Designing a minibinder for a Klebsiella/Raoultella phage tail assembly chaperone

The surface covered by the binder was formed mainly by two helical stretches of the target, a phage tail assembly chaperone from the Klebsiella/Raoultella group. It was rich in aromatic and aliphatic side chains, with polar and charged groups among them. All structures and binding effects described here were inferred by computation, and none was measured.

Target sequence: MRNQARIWPEGESFTYEVLIPTSEGPLPVEVTYVVPAFEVVVALWQNKEHEKTYPLFRQFIQGWSLEDKLTDNVFKAFLRAYPGTANKIMHGWQDICKAHLRKMSIFLLCRARPLTESEGRC

Starting binder sequence: SPPPSAKELLGFAQFAFRFVASRHWDRENFGGNPEEEEEDREILAEILEIIRQLLADPDISPEEREETLKFLALVRAAL

This is the structural model for those sequences.
Amino acid sequence: MRNQARIWPEGESFTYEVLIPTSEGPLPVEVTYVVPAFEVVVALWQNKEHEKTYPLFRQFIQGWSLEDKLTDNVFKAFLRAYPGTANKIMHGWQDICKAHLRKMSIFLLCRARPLTESEGRC
Amino acid sequence: SPPPSAKELLGFAQFAFRFVASRHWDRENFGGNPEEEEEDREILAEILEIIRQLLADPDISPEEREETLKFLALVRAAL
């Protein structure tokens, strides 16, 4: 990885471990996320009906470590079978995003210093 | 070091919106955290300010302006 602060375009992927709550305890799942298209993000924001968001959430992920092949129907069935899964998957995405945003913010702020004669450089 | 380019600023805003949208969904479906909600409101304000600055900048390319306008339209549709 070159500079940590580079722009992550649509389609960029990352892996993160989430813990899915099950009756047998937390299930560790390696999720492969992907930066979604804006249209998906807008639709997710506007959608108040939980069931309608399953196809949108599906577009945030590219793969997982579960034995079942990740398909739209399998994903929807899994989310229904294990309440809280969608929340945990989305929290993993949020953790990755927040870490990256902090790096980008520091990088950009260091380059956008106000014009003064003082040293305050990055 | 040089100031951030229009492409870098727009990319930051675009990625930040993806983050805020995911947390917005989370709050709507599973309940919210007031501190996170305030943080996200501040991030949204920063996103809109970046868009305003880009559109006011006479030196951005027509392509950058068009991309920024498309992004603004998507943000407005969400809000």

The binder had 79 residues and three helices, the first supplying most of the interface. Its F12, F15 and F19 lay along the target helix carrying L101, while its F17, A21 and H24 gathered around target W45.

Round 1 tried F12Y, and predicted binding was about the same, so the start remained the baseline. Both rings rested on target L101, M104, S105 and L108, and the hydroxyl added no hydrogen bond.

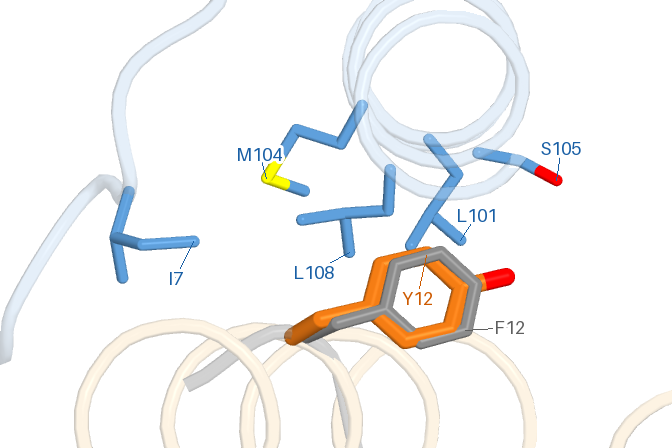
F12Y near target L101, M104 and L108, with the old side chain gray, the new one orange and target residues blue. Dashes in these pictures mark polar contacts in a single prediction; the discussion ignores those that don't recur across predictions.

Round 2 made W25F, which ranked better and became the baseline. The smaller ring gave up contact with target H50 and a hydrogen bond to T53, but still touched L44, T53 and F57 and newly reached L56 and M90. Binder N29 took over bonding to target T53, which may have offset the loss.

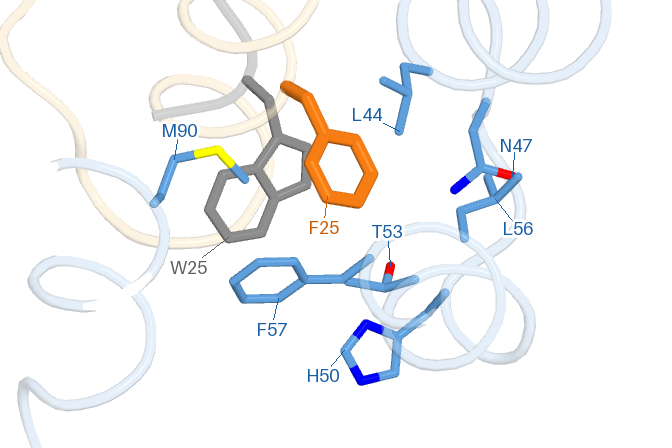
W25F among target L44, T53, L56, F57 and M90.

Round 3 repeated F12Y on the new baseline. Predicted affinity hardly moved, and F12 stayed. Tyrosine again met the same target residues, suggesting that the ring mattered more than its tip.

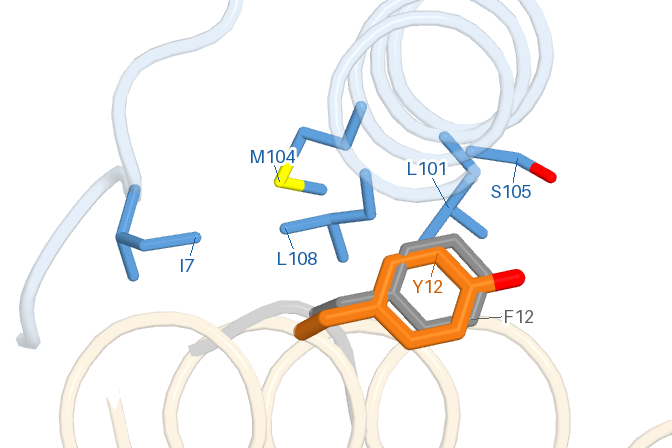
F12Y beside target L101, M104, S105 and L108.

Round 4 combined F15L and A78K, ranked worse and was dropped. Leucine kept target W8, H100 and L101 but lost C97. Lysine still lay against target W45, while its binder neighbors lost ground: A77 its backbone hydrogen bond to target Q46, and L79 its contact with W45.

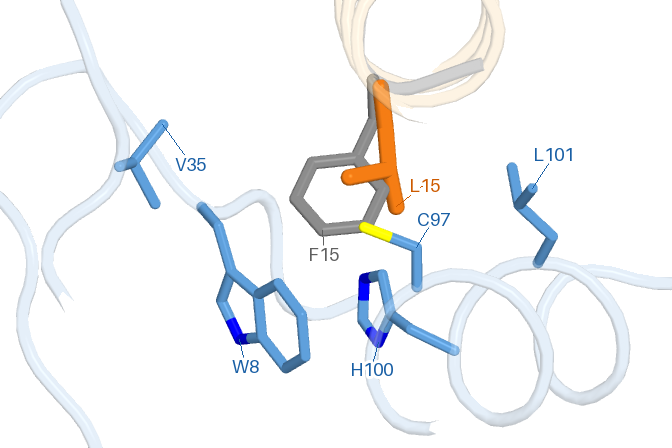
F15L near target W8, C97, H100 and L101.

Round 5 paired F15L with H24K, leaving predicted binding similar and the baseline unchanged. Leucine again lost target C97, and lysine preserved histidine's hydrogen bond to the backbone of target W45. Since F15L was tolerated here, A78K seemed the likelier problem in round 4, though it was never tried alone.

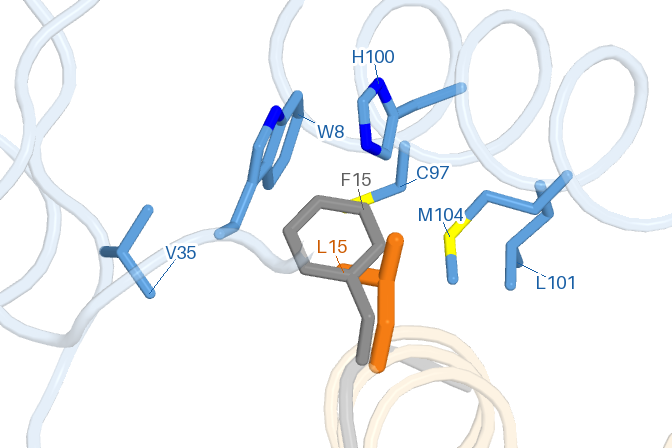
F15L near target C97, H100, L101 and M104.

In round 6, N29L with A78W gave far lower predicted affinity and was discarded. Leucine could not keep the hydrogen bond to target T53. Tryptophan touched target W45, but binder V20 lost contact with that residue and binder H24 lost its bond to it. Either the missing polar group or crowding could have been responsible.

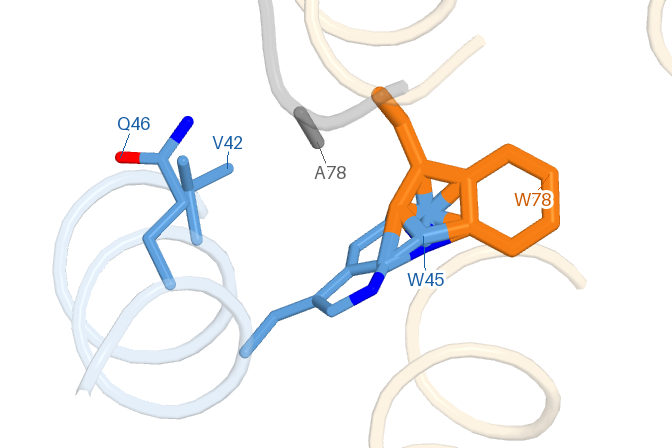
A78W beside target V42, W45 and Q46.

Round 7 tested P2G, which ranked level with the baseline and was not kept. Glycine gained a backbone hydrogen bond to target R111, perhaps worth little on a flexible end.

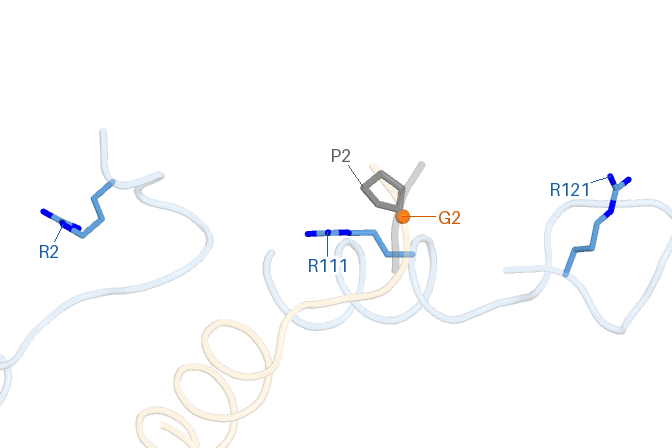
P2G near target R2, R111 and R121.

Round 8 introduced F15W. Predicted binding was stronger, and the swap joined W25F in the baseline. The indole kept target C97, H100 and L101, left W8, and reached P9, V35 and W93. It probably filled this largely nonpolar pocket more completely than a single ring.

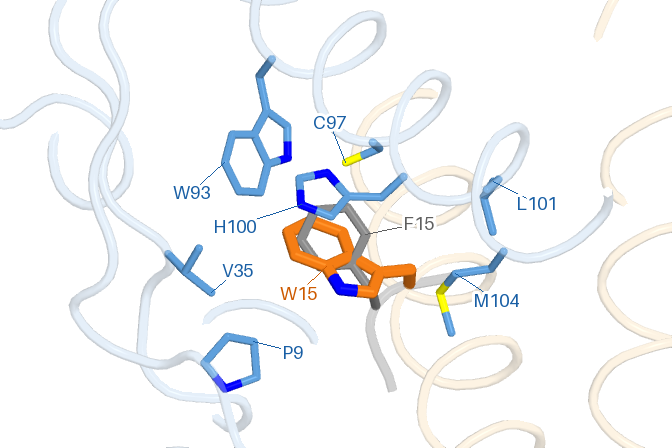
F15W among target P9, V35, W93, C97 and H100.

Round 9 brought F17V and F30L together; predicted affinity was lower, and neither was kept. Binder F17 had spanned target F38, V41 and W45, whereas valine only grazed V41. Leucine at 30 gained target M90 but lost T53, Y54, F57 and a backbone bond to N87. Both swaps removed contacts between aromatic rings, so either could have contributed.

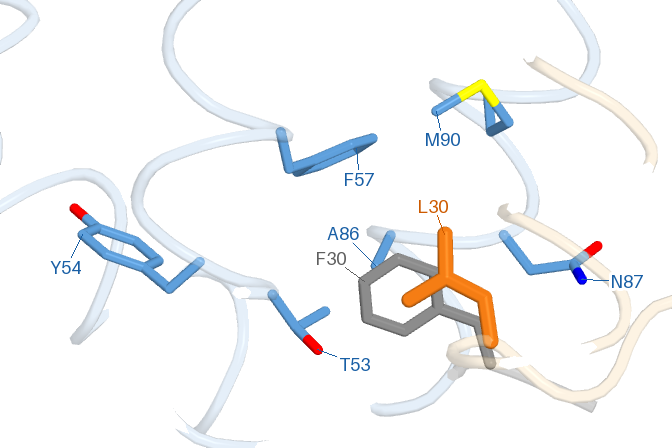
F30L near target T53, Y54, F57, A86 and M90.

Round 10 restored tryptophan with F25W and ranked about equally, so F25 stayed. Tryptophan regained its hydrogen bond to target T53 as binder N29 lost its own, and contact with target L56 disappeared. Phenylalanine's earlier advantage apparently depended on the rest of the binder.

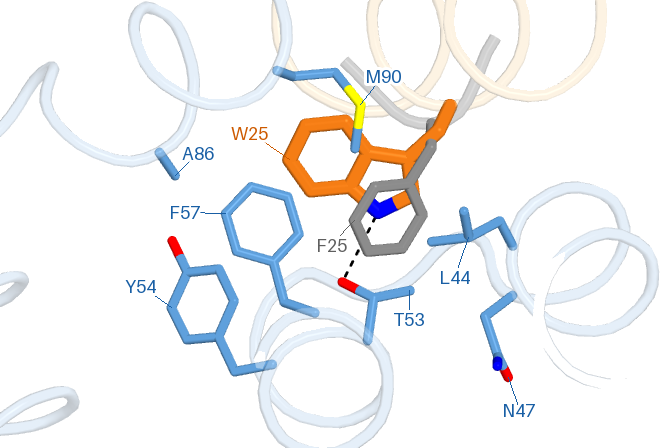
F25W among target L44, T53, F57 and M90.

Round 11 changed both ends with S1Y and L79F. Predicted binding was far weaker, and both were dropped. Tyrosine settled against target C110, but phenylalanine lost leucine's hold on target W45. That loss may have mattered, although the contacts did not fully explain so large a fall.

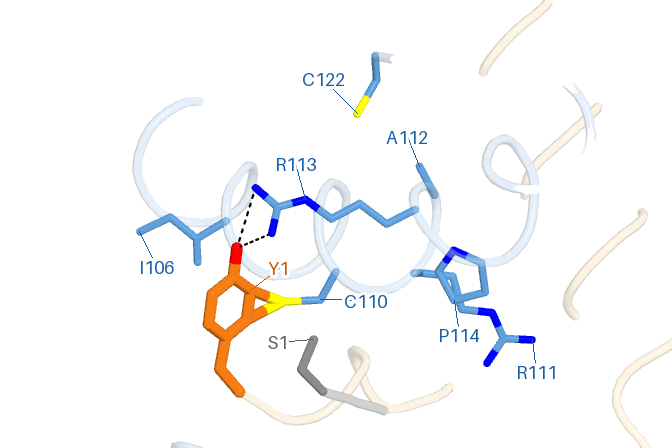
S1Y near target C110, R111 and A112.

In round 12, F19H ranked worse and was rejected. Histidine retained target C97, K98 and L101 but lost Q94. A smaller, more polar ring probably covered this face of the target helix less well.

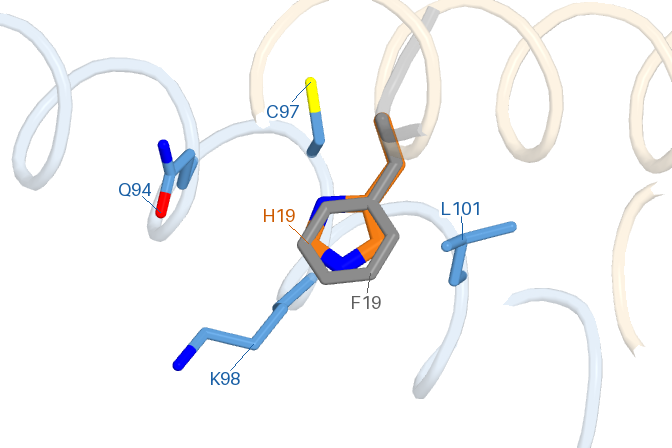
F19H against target Q94, C97, K98 and L101.

Round 13 joined P2Q with W15Y, and predicted affinity was far lower, so the baseline stood. Position 2 only brushed target R111 before and after. Tyrosine gained target M104 but lost P9 and W93, making position 15 the likelier cause. Since leucine had been tolerated in place of phenylalanine, a poorly accommodated hydroxyl may have added to the cost of losing the indole.

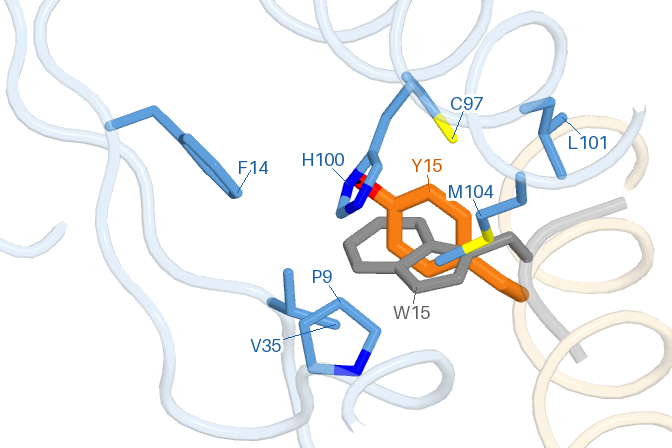
W15Y among target P9, V35, C97, H100 and M104.

Round 14 tried E8I, with little change in predicted binding, and E8 stayed. Glutamate had only skimmed target M104, F107 and L108, and isoleucine scarcely reached M104, so the nonpolar side chain found no firm seat.

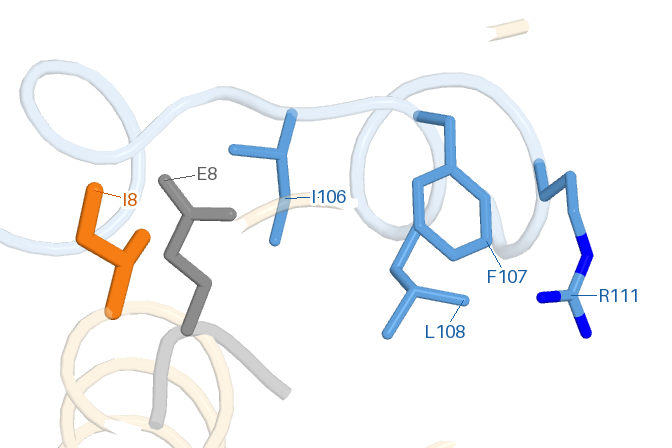
E8I near target F107, L108 and R111.

Round 15 combined G32T and E67V, which ranked much like the baseline and were not adopted. Threonine lost glycine's faint contact with target N87. Valine kept target I7 and added W8, without a net benefit for the pair.

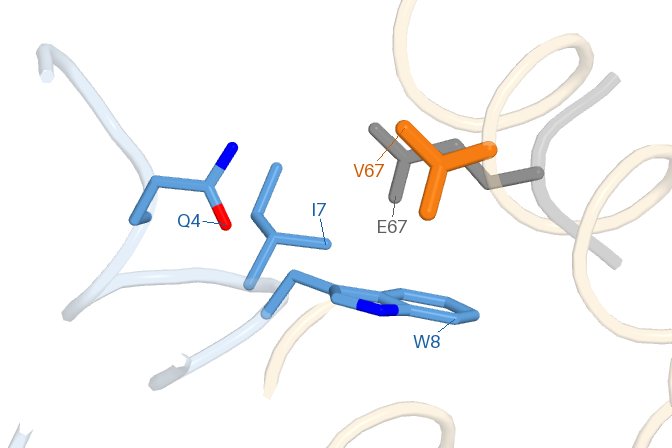
E67V beside target Q4, I7 and W8.

In round 16, A16I made predicted binding far weaker and was discarded. Isoleucine pressed against target L101, which alanine had only just reached. The contacts did not explain the size of the drop, but a bulky branched side chain may have disturbed how the binder's first helix sat.

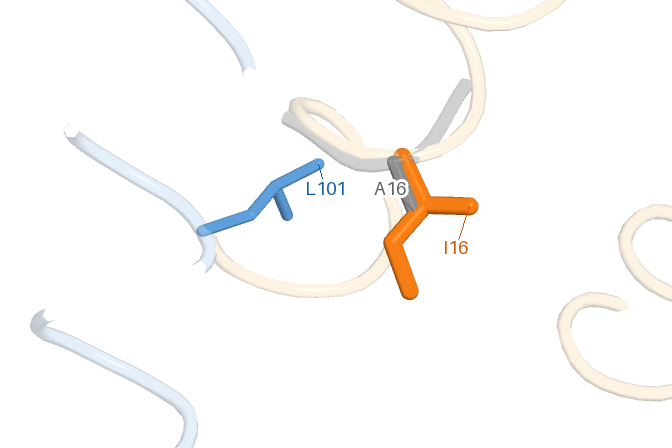
A16I beside target L101.

Round 17 tested E8W; predicted affinity was lower, and E8 was retained. Tryptophan made firmer contact with target A5, M104 and L108, yet farther along the helix binder A21, F25 and N29 lost packing against target L44, L56 and T53, respectively. Bulk at one end may have shifted the other, though similar losses occurred in neutral rounds.

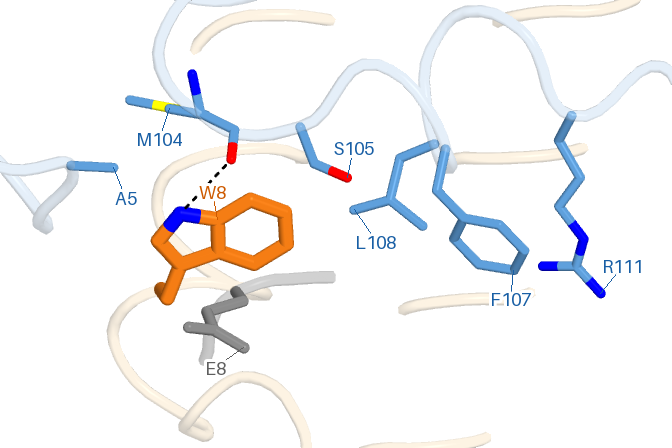
E8W near target A5, M104 and L108.

Round 18 paired F25H with E66A, ranked better and became the baseline. Histidine kept target L44, T53 and F57, left L56 and M90, and formed hydrogen bonds to N47 and T53. Binder S22 also gained a bond to target Q94. A compact polar ring plausibly suited this partly polar pocket. Position 66 had no lasting target contact with either side chain, but an indirect contribution could not be excluded.

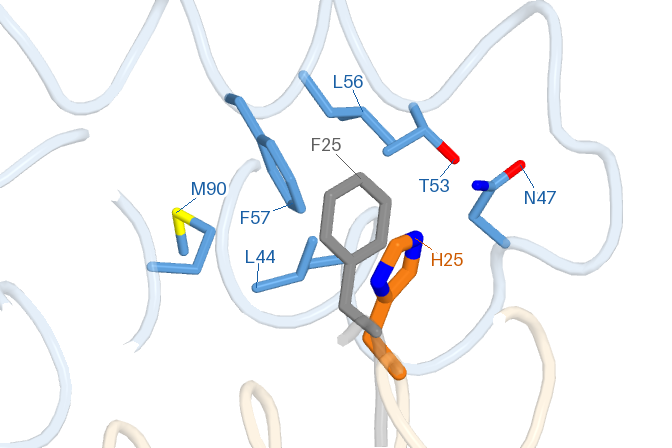
F25H among target L44, N47, T53 and F57.

Round 19 revisited P2G, and predicted binding was essentially unchanged, so proline stayed. Glycine lost a glancing contact with target F107, and binder P4 came away from target F107 and R111, suggesting that these contacts contributed little.

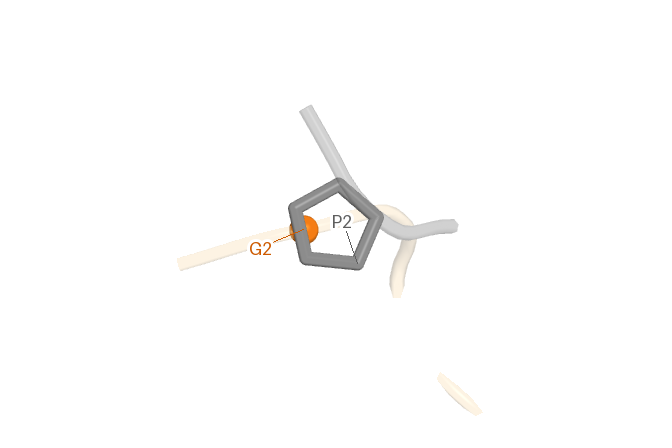
P2G, with no target residue close enough to be drawn.

The best design came from round 18 and differed from the start by F15W, W25H and E66A. It ranked far better than the start, and its interface was predicted with confidence.

Final binder sequence: SPPPSAKELLGFAQWAFRFVASRHHDRENFGGNPEEEEEDREILAEILEIIRQLLADPDISPEERAETLKFLALVRAAL

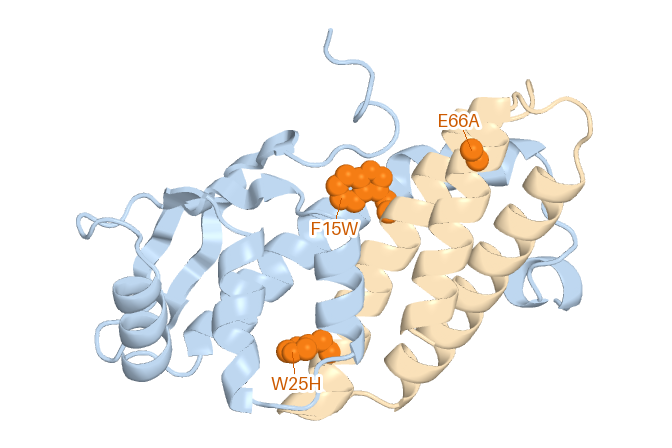
The final complex, with the target pale blue, the binder pale orange and side chains that differ from the start as orange spheres.

The predictions favored an interface carried by aromatic side chains on the binder's first helix. Position 15 did best with tryptophan, reaching target V35 and W93, and position 19 preferred phenylalanine to histidine. Position 12 accepted phenylalanine or tyrosine. Position 25 accommodated several rings, with histidine bonding to target N47 and T53 in the best design, alongside E66A. Binder F17 and F30 appeared worth keeping, though they were only tested together.

The predictions also favored keeping alanine at 16 and avoiding tryptophan at 8. Paired swaps argued, less directly, against tyrosine at 1 or 15, leucine at 29, and larger side chains at 78 and 79, where alanine and leucine already fitted against target W45. Added bulk helped in the pocket around position 15, but brought no predicted gain wherever else it was tried.